Mutating an antibody against acylphosphatase

The target was acylphosphatase from Bacillota: MRKRILFYGRVQGVGFRYSSYTEANLIGLTGWVRNLSDGTVEMEVQGTKEKIQQLIENISSQRFISIEYKEEEQIEEIEEEGFEIR

The starting antibody Fv, numbered sequentially along each chain, was: VH: QVQLQESGAEVMKPGASVKISCKATGYTFTDYYMEWMKQRPGGGLEYIGEINPKNGNTYYNEKFKGKATFTADTSSNTAYMQLSSLTSEDSAVYYCARDDNVNYYWGQGTTLTVSS VL: DIELTQSPATLSVTPGDSVSLSCRASQSIVDDLHWYQQKSHEPPRLLIKYASELLSGIPSRFSGSGSGTDFTLSINSVETEDFGMYFCGQSWMGLWTFGGGTKLEIK

Predicted structure:
Amino acid sequence: MRKRILFYGRVQGVGFRYSSYTEANLIGLTGWVRNLSDGTVEMEVQGTKEKIQQLIENISSQRFISIEYKEEEQIEEIEEEGFEIR
Amino acid sequence: QVQLQESGAEVMKPGASVKISCKATGYTFTDYYMEWMKQRPGGGLEYIGEINPKNGNTYYNEKFKGKATFTADTSSNTAYMQLSSLTSEDSAVYYCARDDNVNYYWGQGTTLTVSS
Amino acid sequence: DIELTQSPATLSVTPGDSVSLSCRASQSIVDDLHWYQQKSHEPPRLLIKYASELLSGIPSRFSGSGSGTDFTLSINSVETEDFGMYFCGQSWMGLWTFGGGTKLEIK
Repeated sequence: MRKRILFYGRVQGVGFRYSSYTEANLIGLTGWVRNLSDGTVEMEVQGTKEKIQQLIENISSQRFISIEYKEEEQIEEIEEEGFEIR
Repeated sequence: QVQLQESGAEVMKPGASVKISCKATGYTFTDYYMEWMKQRPGGGLEYIGEINPKNGNTYYNEKFKGKATFTADTSSNTAYMQLSSLTSEDSAVYYCARDDNVNYYWGQGTTLTVSS
Repeated sequence: DIELTQSPATLSVTPGDSVSLSCRASQSIVDDLHWYQQKSHEPPRLLIKYASELLSGIPSRFSGSGSGTDFTLSINSVETEDFGMYFCGQSWMGLWTFGGGTKLEIK
């Protein structure tokens, strides 16, 4: 499955993109993460439901990150390699 | 308008303790983390750590564990940093700053001088 | 910890000169590098976030570039109000660190 996720809260300047990049590539998820100018973080992530949930839990456990709200949308899968920072 | 007002300059002897205050106005105090920074003369900034005024949770940079202690008083919208066992290496300007991603609102700074 | 090394320590220039200030990270931080200005007896002021994004209200003579480990703050035609200290800062892994600063002074 592939999801587009918007993260709200204390999410920029706190290692969010680093944590996303590191964990996603470690567990074999593909997609990307970027900061938006309104202070939110946008992600597209593809893999199994269980691995996507594992990624979000890992990010949420990070010392400086505080996710207060997220918006999720399931989107069409694409063929791609790796997880990148945009 | 967000304002952070720090307590006045301090002159202290080695071995003493000092408590610096940071009074917040113009926003909801419990909605934002408060961070503390150190700046030595002619030097760069060092991140000391932070407190979440909503629940009192703290994080200390490893370099400052045992040196700095943070508290927050939600009835007076004031954050505090206590520095213990002062040495001349603690002589610096200390800033409180409200966390807003990378665009912080800063206090005016508190100059601490530790002289023997 | 990720170290930031700024150079040169001091730049002495005449108003109207163009200058470049360097910041080098000890490891890749992608674009998570921010530039601050600090005038005497004042707290820092954010100029540029994420290597190149100029904050609203900052004069367009300021620009930032770079990615990975090497970053540059450029000031095109320095004005008298630009003299002071300039710092880079980063929080790529969550922990903030800052460079030692570059002093921009009048020649």

No binding measurements enter this account; every structure and outcome is a computed prediction.

Step 1. We begin with heavy-chain N101L plus light-chain V30I and G94R. Benchmarked against the starting design, our first incumbent, this variant ranked far lower for predicted binding. Heavy-chain N101 had rested against target Q12, light-chain V30 against target I85, and light-chain G94 had grazed target G13, V14, G15 and F64. The variant had no reliable pose, so we can only suspect that arginine crowded the glycine's spot.

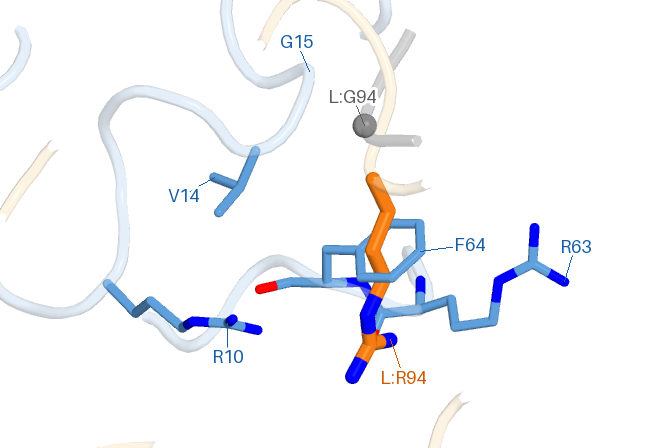
Light-chain G94R, overlaid on the earlier pose near target V14, G15 and F64, with the old side chain gray, the new orange and target residues blue. Throughout, dashed lines are the polar contacts of just the one model drawn; some don't hold up in repeat predictions, and the text doesn't count them.

Step 2. Following heavy-chain Y33K with light-chain D32H and W96F, the complex showed severely impaired predicted binding. Heavy-chain Y33 had lain against target R10, while light-chain D32 had skimmed target R17 and W96 had no lasting contact. No dependable pose emerged. Adding positive charge near one arginine and removing negative charge near another were both plausible liabilities.

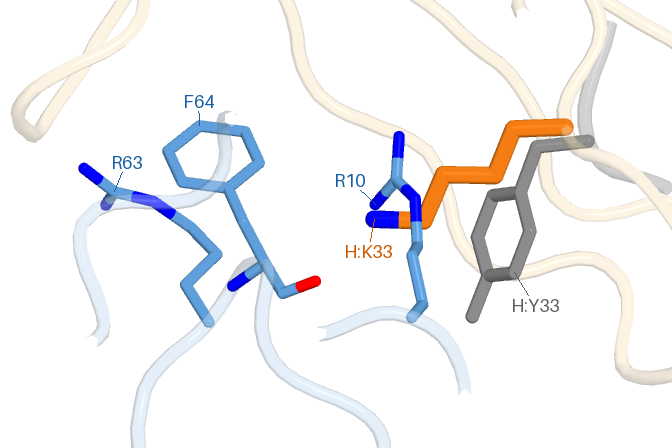
Heavy-chain Y33K, overlaid on the earlier pose near target R10, R63 and F64.

Step 3. With light-chain D31N and G94D, the modelled interaction was badly undermined. Light-chain D31 had formed a salt bridge with target R17, which neutral asparagine cannot do, and the other mutation put a charge where glycine had approached the target's G13–G15 loop. Either could have mattered, and the variant's placement was too uncertain to tell.

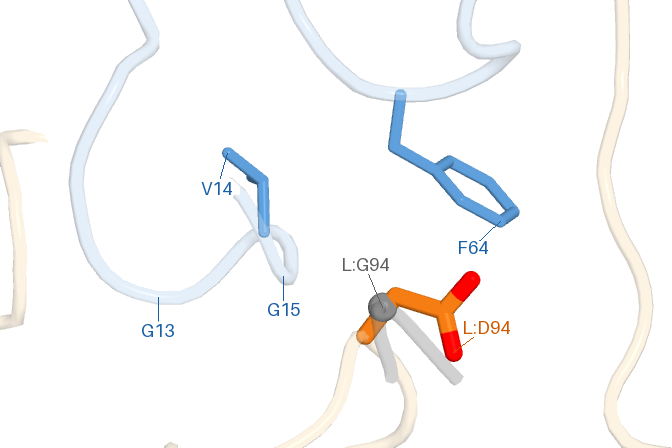
Light-chain G94D with target G13, V14, G15 and F64.

Step 4. Heavy-chain N101D with light-chain G94S and L95G was predicted to be highly detrimental relative to the incumbent. The original residues had met target Q12, the G13–G15 loop and F64, and their replacements had no trustworthy pose. Serine adds little bulk, but exchanging leucine for glycine next door may have loosened light-chain CDR3.

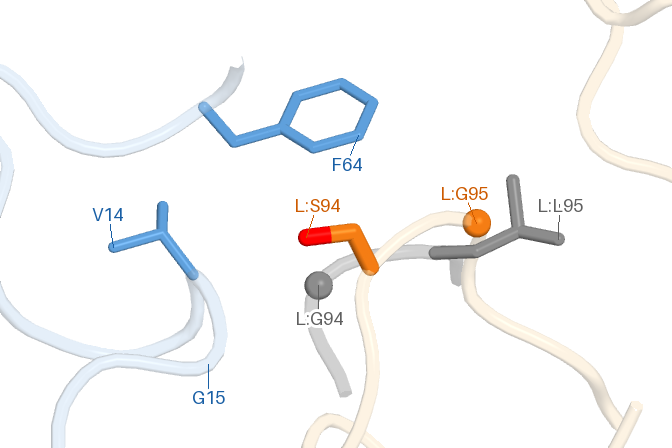
Light-chain G94S and L95G with target V14, G15 and F64.

Step 5. The variant with heavy-chain E50Y and light-chain M93I looked, in the model, like a better binder, and became the incumbent. Heavy-chain position 50, in CDR2, gave up a salt bridge to target R10, but the tyrosine hydrogen-bonded to the backbone of target R63 and still lay against F64. Light-chain I93 kept the contact with target Y18. Elsewhere, light-chain D32 gained a salt bridge to target R17, while S91 and L95 settled against target G13 and F64, respectively. So a salt bridge could be traded away, although the credit belonged to both mutations together.

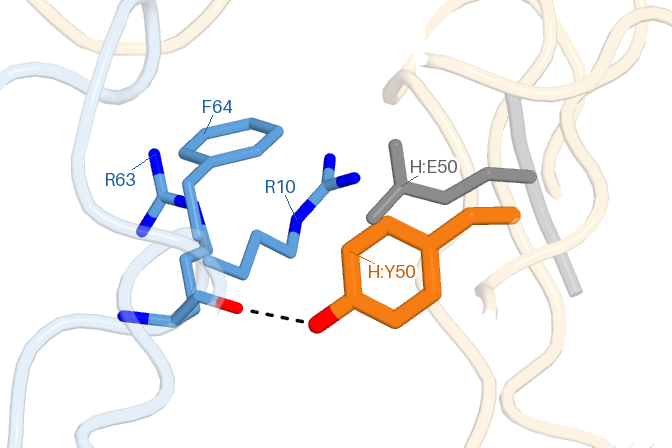
Heavy-chain E50Y with target R10, R63 and F64.

Step 6. Once the binder acquired heavy-chain D99P and light-chain D31S and Y50L, the complex was expected to be far less stable. Light-chain D31 had paired with target R17, whereas heavy-chain D99 had only brushed target R10, and light-chain Y50 target Q12, G13, R17 and N35. Without a credible pose, the missing charge and proline's backbone constraint remained suspects only.

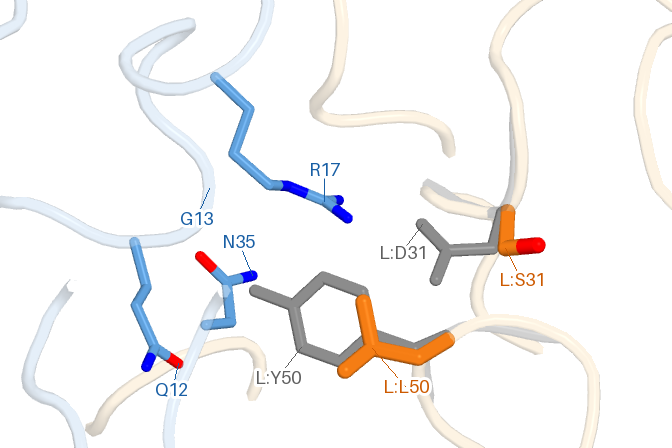
Light-chain Y50L and D31S, overlaid on the earlier pose near target Q12, G13, R17 and N35.

Step 7. Against the incumbent, heavy-chain E35Y with light-chain G94M ranked far lower for predicted binding. The first mutation removed an acid that had bridged to target R10, and the second put a long side chain beside target V14, G15 and F64. The variant could not be placed reliably; lost charge pairing and crowding were both possible causes.

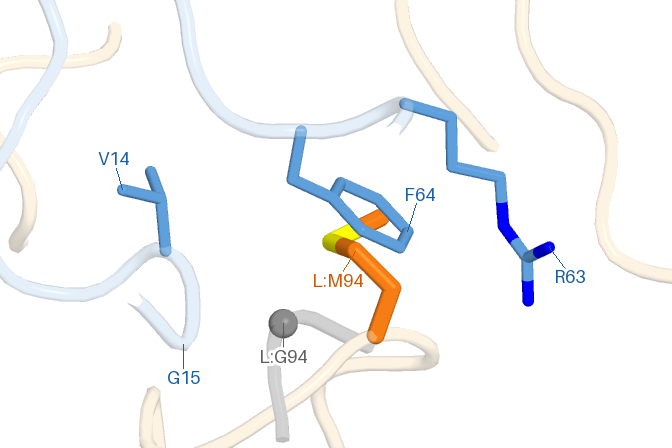
Light-chain G94M, overlaid on the earlier pose near target V14, G15 and F64.

Step 8. Following heavy-chain Y50F with light-chain I93A and W96F, predicted binding was impaired. Heavy-chain F50 lay against target R63 and F64 but, lacking a hydroxyl, lost the backbone hydrogen bond. Light-chain A93 still reached target Y18, while F96 lost the tryptophan's faint touch on target G13. This suggested that the hydroxyl was useful, though all three side chains had shrunk at once.

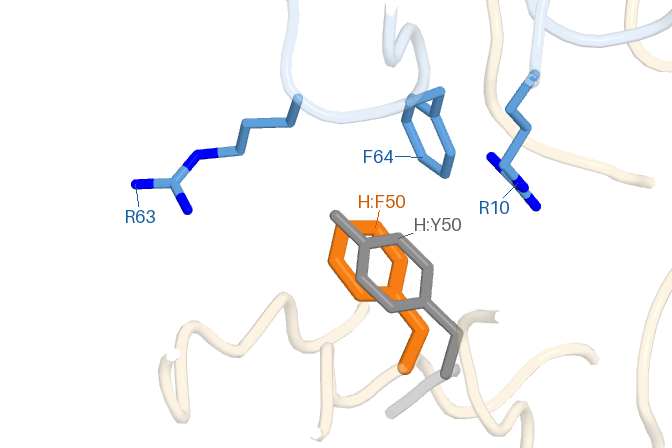
Heavy-chain Y50F with target R10, R63 and F64.

Step 9. Due to heavy-chain Y33R and N101S, the computed interaction was greatly weakened. Heavy-chain position 33 left target R10 for F64, touching it and hydrogen-bonding to its backbone. Heavy-chain S101 stayed against target Q12 but lost the asparagine's hydrogen bond. Also gone were the salt bridges from heavy-chain E35 to target R10 and light-chain D32 to target R17, and light-chain S91's packing on target G13. As with lysine earlier, a positive charge near target R10 may have been unwelcome.

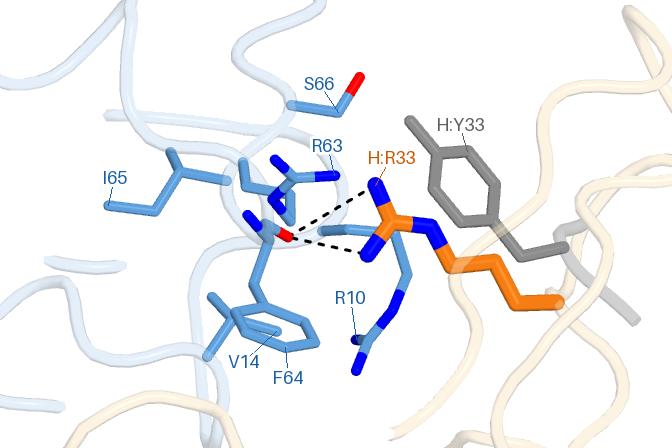
Heavy-chain Y33R with target R10, R63 and F64.

Step 10. Heavy-chain D99F and D100E with light-chain D32E were predicted to be beneficial, and this variant took over as incumbent. In heavy-chain CDR3, D99 had hardly reached target R10, whereas F99 lay against R10, G13 and V14, plausibly because a flat ring suits that surface. Heavy-chain position 100 made no stable contact either way. The longer light-chain E32 kept its salt bridge to target R17 and added packing. Light-chain Y50 gained a hydrogen bond to target N35, and W96 one to the G13 backbone. In exchange, light-chain S91 lost its own bond to that backbone, and heavy-chain N101 let go of target Q12.

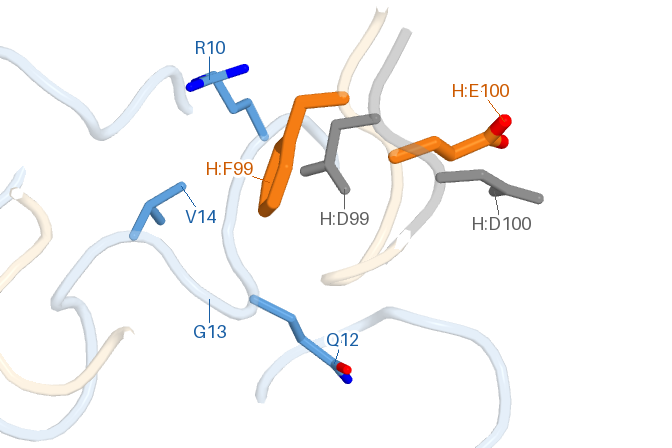
Heavy-chain D99F and D100E with target R10, Q12, G13 and V14.

Step 11. The variant with heavy-chain F99D and light-chain E32K and G94P looked like a much worse binder in the prediction. It removed the ring from target R10, G13 and V14, reversed the charge facing target R17, and constrained the light-chain backbone near target G15. No convincing pose remained to separate these effects.

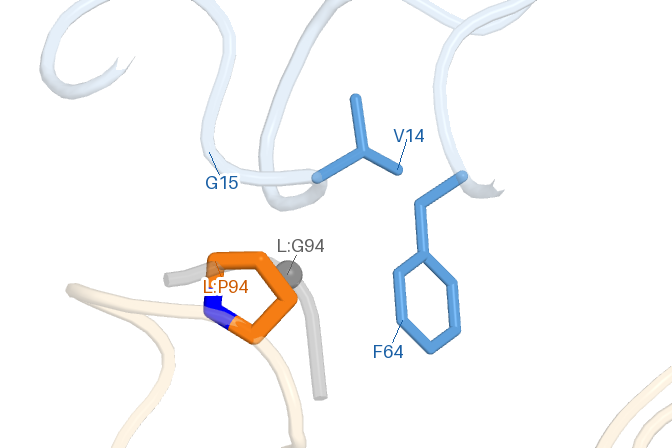
Light-chain G94P with target V14, G15 and F64.

Step 12. With heavy-chain D31N and light-chain G94Y, the complex was expected to be much less stable. Heavy-chain position 31 had no persistent target contact before or after. Light-chain Y94 pressed against target F64, but neighbouring L95 lost its contact there. Suspicion therefore fell on the tyrosine, which was probably too bulky.

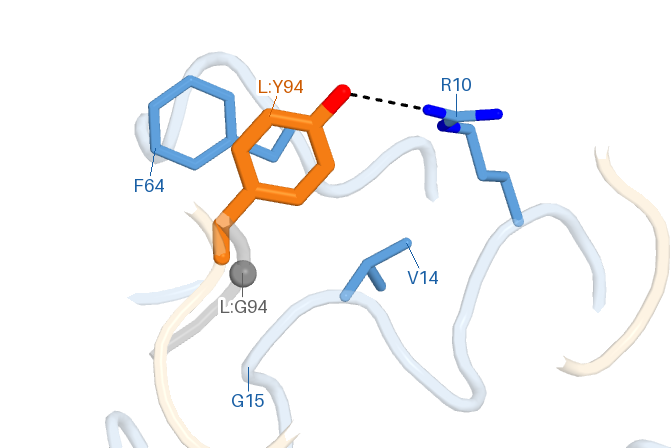
Light-chain G94Y with target V14, G15 and F64.

Step 13. Compared with the incumbent, heavy-chain Y50L and Y59T with light-chain G94I ranked far lower for predicted binding. Both heavy-chain tyrosines had lain against target R63 and F64. Their replacements packed only on F64, and position 50's backbone hydrogen bond vanished, although T59 made its own bond to R63. Light-chain I94 now met target V14 and F64. The new contacts apparently could not replace two aromatic rings, or the isoleucine was itself a burden.

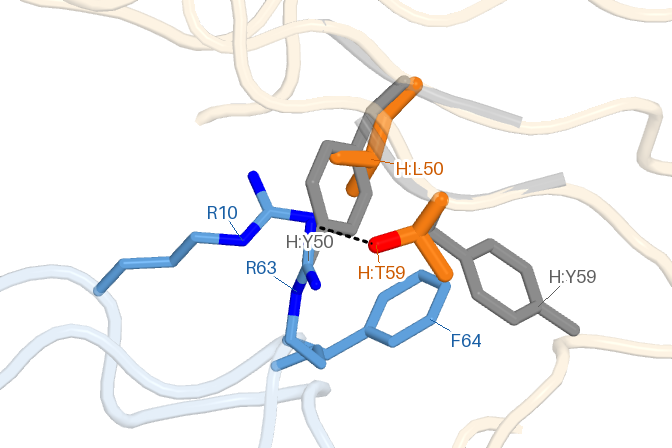
Heavy-chain Y59T and Y50L with target R10, R63 and F64.

Step 14. Following heavy-chain F99Y and light-chain E32A, modelled binding was sharply impaired. Heavy-chain Y99 stayed against target R10 and G13 and hydrogen-bonded to the Q12 backbone, but lost V14. Light-chain A32 gave up both salt bridge and packing, merely skimming target R17. That loss was a likely cause, though the tyrosine may have contributed.

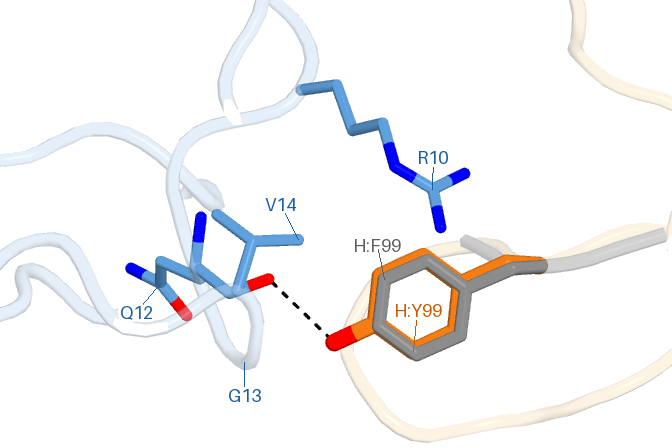
Heavy-chain F99Y with target R10, Q12, G13 and V14.

Step 15. Due to heavy-chain Y104F with light-chain I93V and G94A, the predicted interaction was reinforced, giving a new incumbent. Heavy-chain position 104 had no regular target contact in either form, and light-chain V93 kept target Y18. Light-chain A94 packed against target F64, which glycine had only grazed, and light-chain W96 gained contact there too. A methyl group perhaps filled a space too tight for larger residues. Serine's earlier failure could have reflected its polarity or its companion mutations; alanine was never tested alone either.

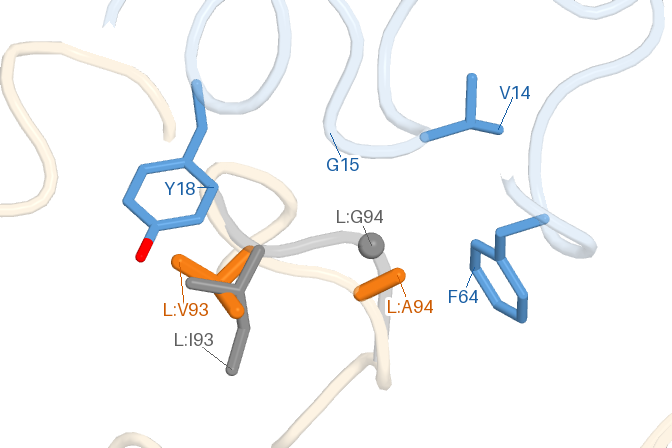
Light-chain G94A and I93V with target V14, G15, Y18 and F64.

That variant was the best overall, with a confidently modelled interface and predicted binding far better than the start. It carried heavy-chain E50Y, D99F, D100E and Y104F, and light-chain D32E, M93V and G94A.

Its sequence was: VH: QVQLQESGAEVMKPGASVKISCKATGYTFTDYYMEWMKQRPGGGLEYIGYINPKNGNTYYNEKFKGKATFTADTSSNTAYMQLSSLTSEDSAVYYCARFENVNFYWGQGTTLTVSS VL: DIELTQSPATLSVTPGDSVSLSCRASQSIVDELHWYQQKSHEPPRLLIKYASELLSGIPSRFSGSGSGTDFTLSINSVETEDFGMYFCGQSWVALWTFGGGTKLEIK

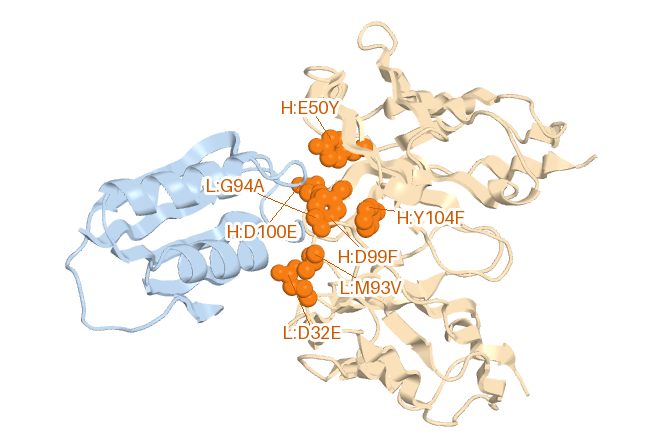
The final complex, with the target pale blue, the binder pale orange and side chains differing from the start as orange spheres.

So what did this target want? The predictions favored acids facing its arginines: heavy-chain E35 at target R10, supported by the ring of heavy-chain Y33, and light-chain D31 and E32 at target R17. Around target F64 they favored aromatics, namely heavy-chain Y47, Y50 and Y59 and light-chain W96, with the hydroxyl of heavy-chain Y50 reaching the target R63 backbone.

The target's G13–G15 loop suited a nonpolar ring, heavy-chain F99, along with backbone hydrogen bonds from light-chain S91 and W96. Light-chain W92 covered target R17, Y18 and I85, a modest hydrophobic residue at light-chain 93 sufficed for target Y18, and light-chain Y50 hydrogen-bonded to target N35.

Bearing in mind that mutations always came in groups, the predictions argued against positive charge at heavy-chain 33 or light-chain 32, against removing the acids paired with target R10 and R17 in this design, against stripping the rings from heavy-chain 50 and 59, and against anything larger than alanine at light-chain 94.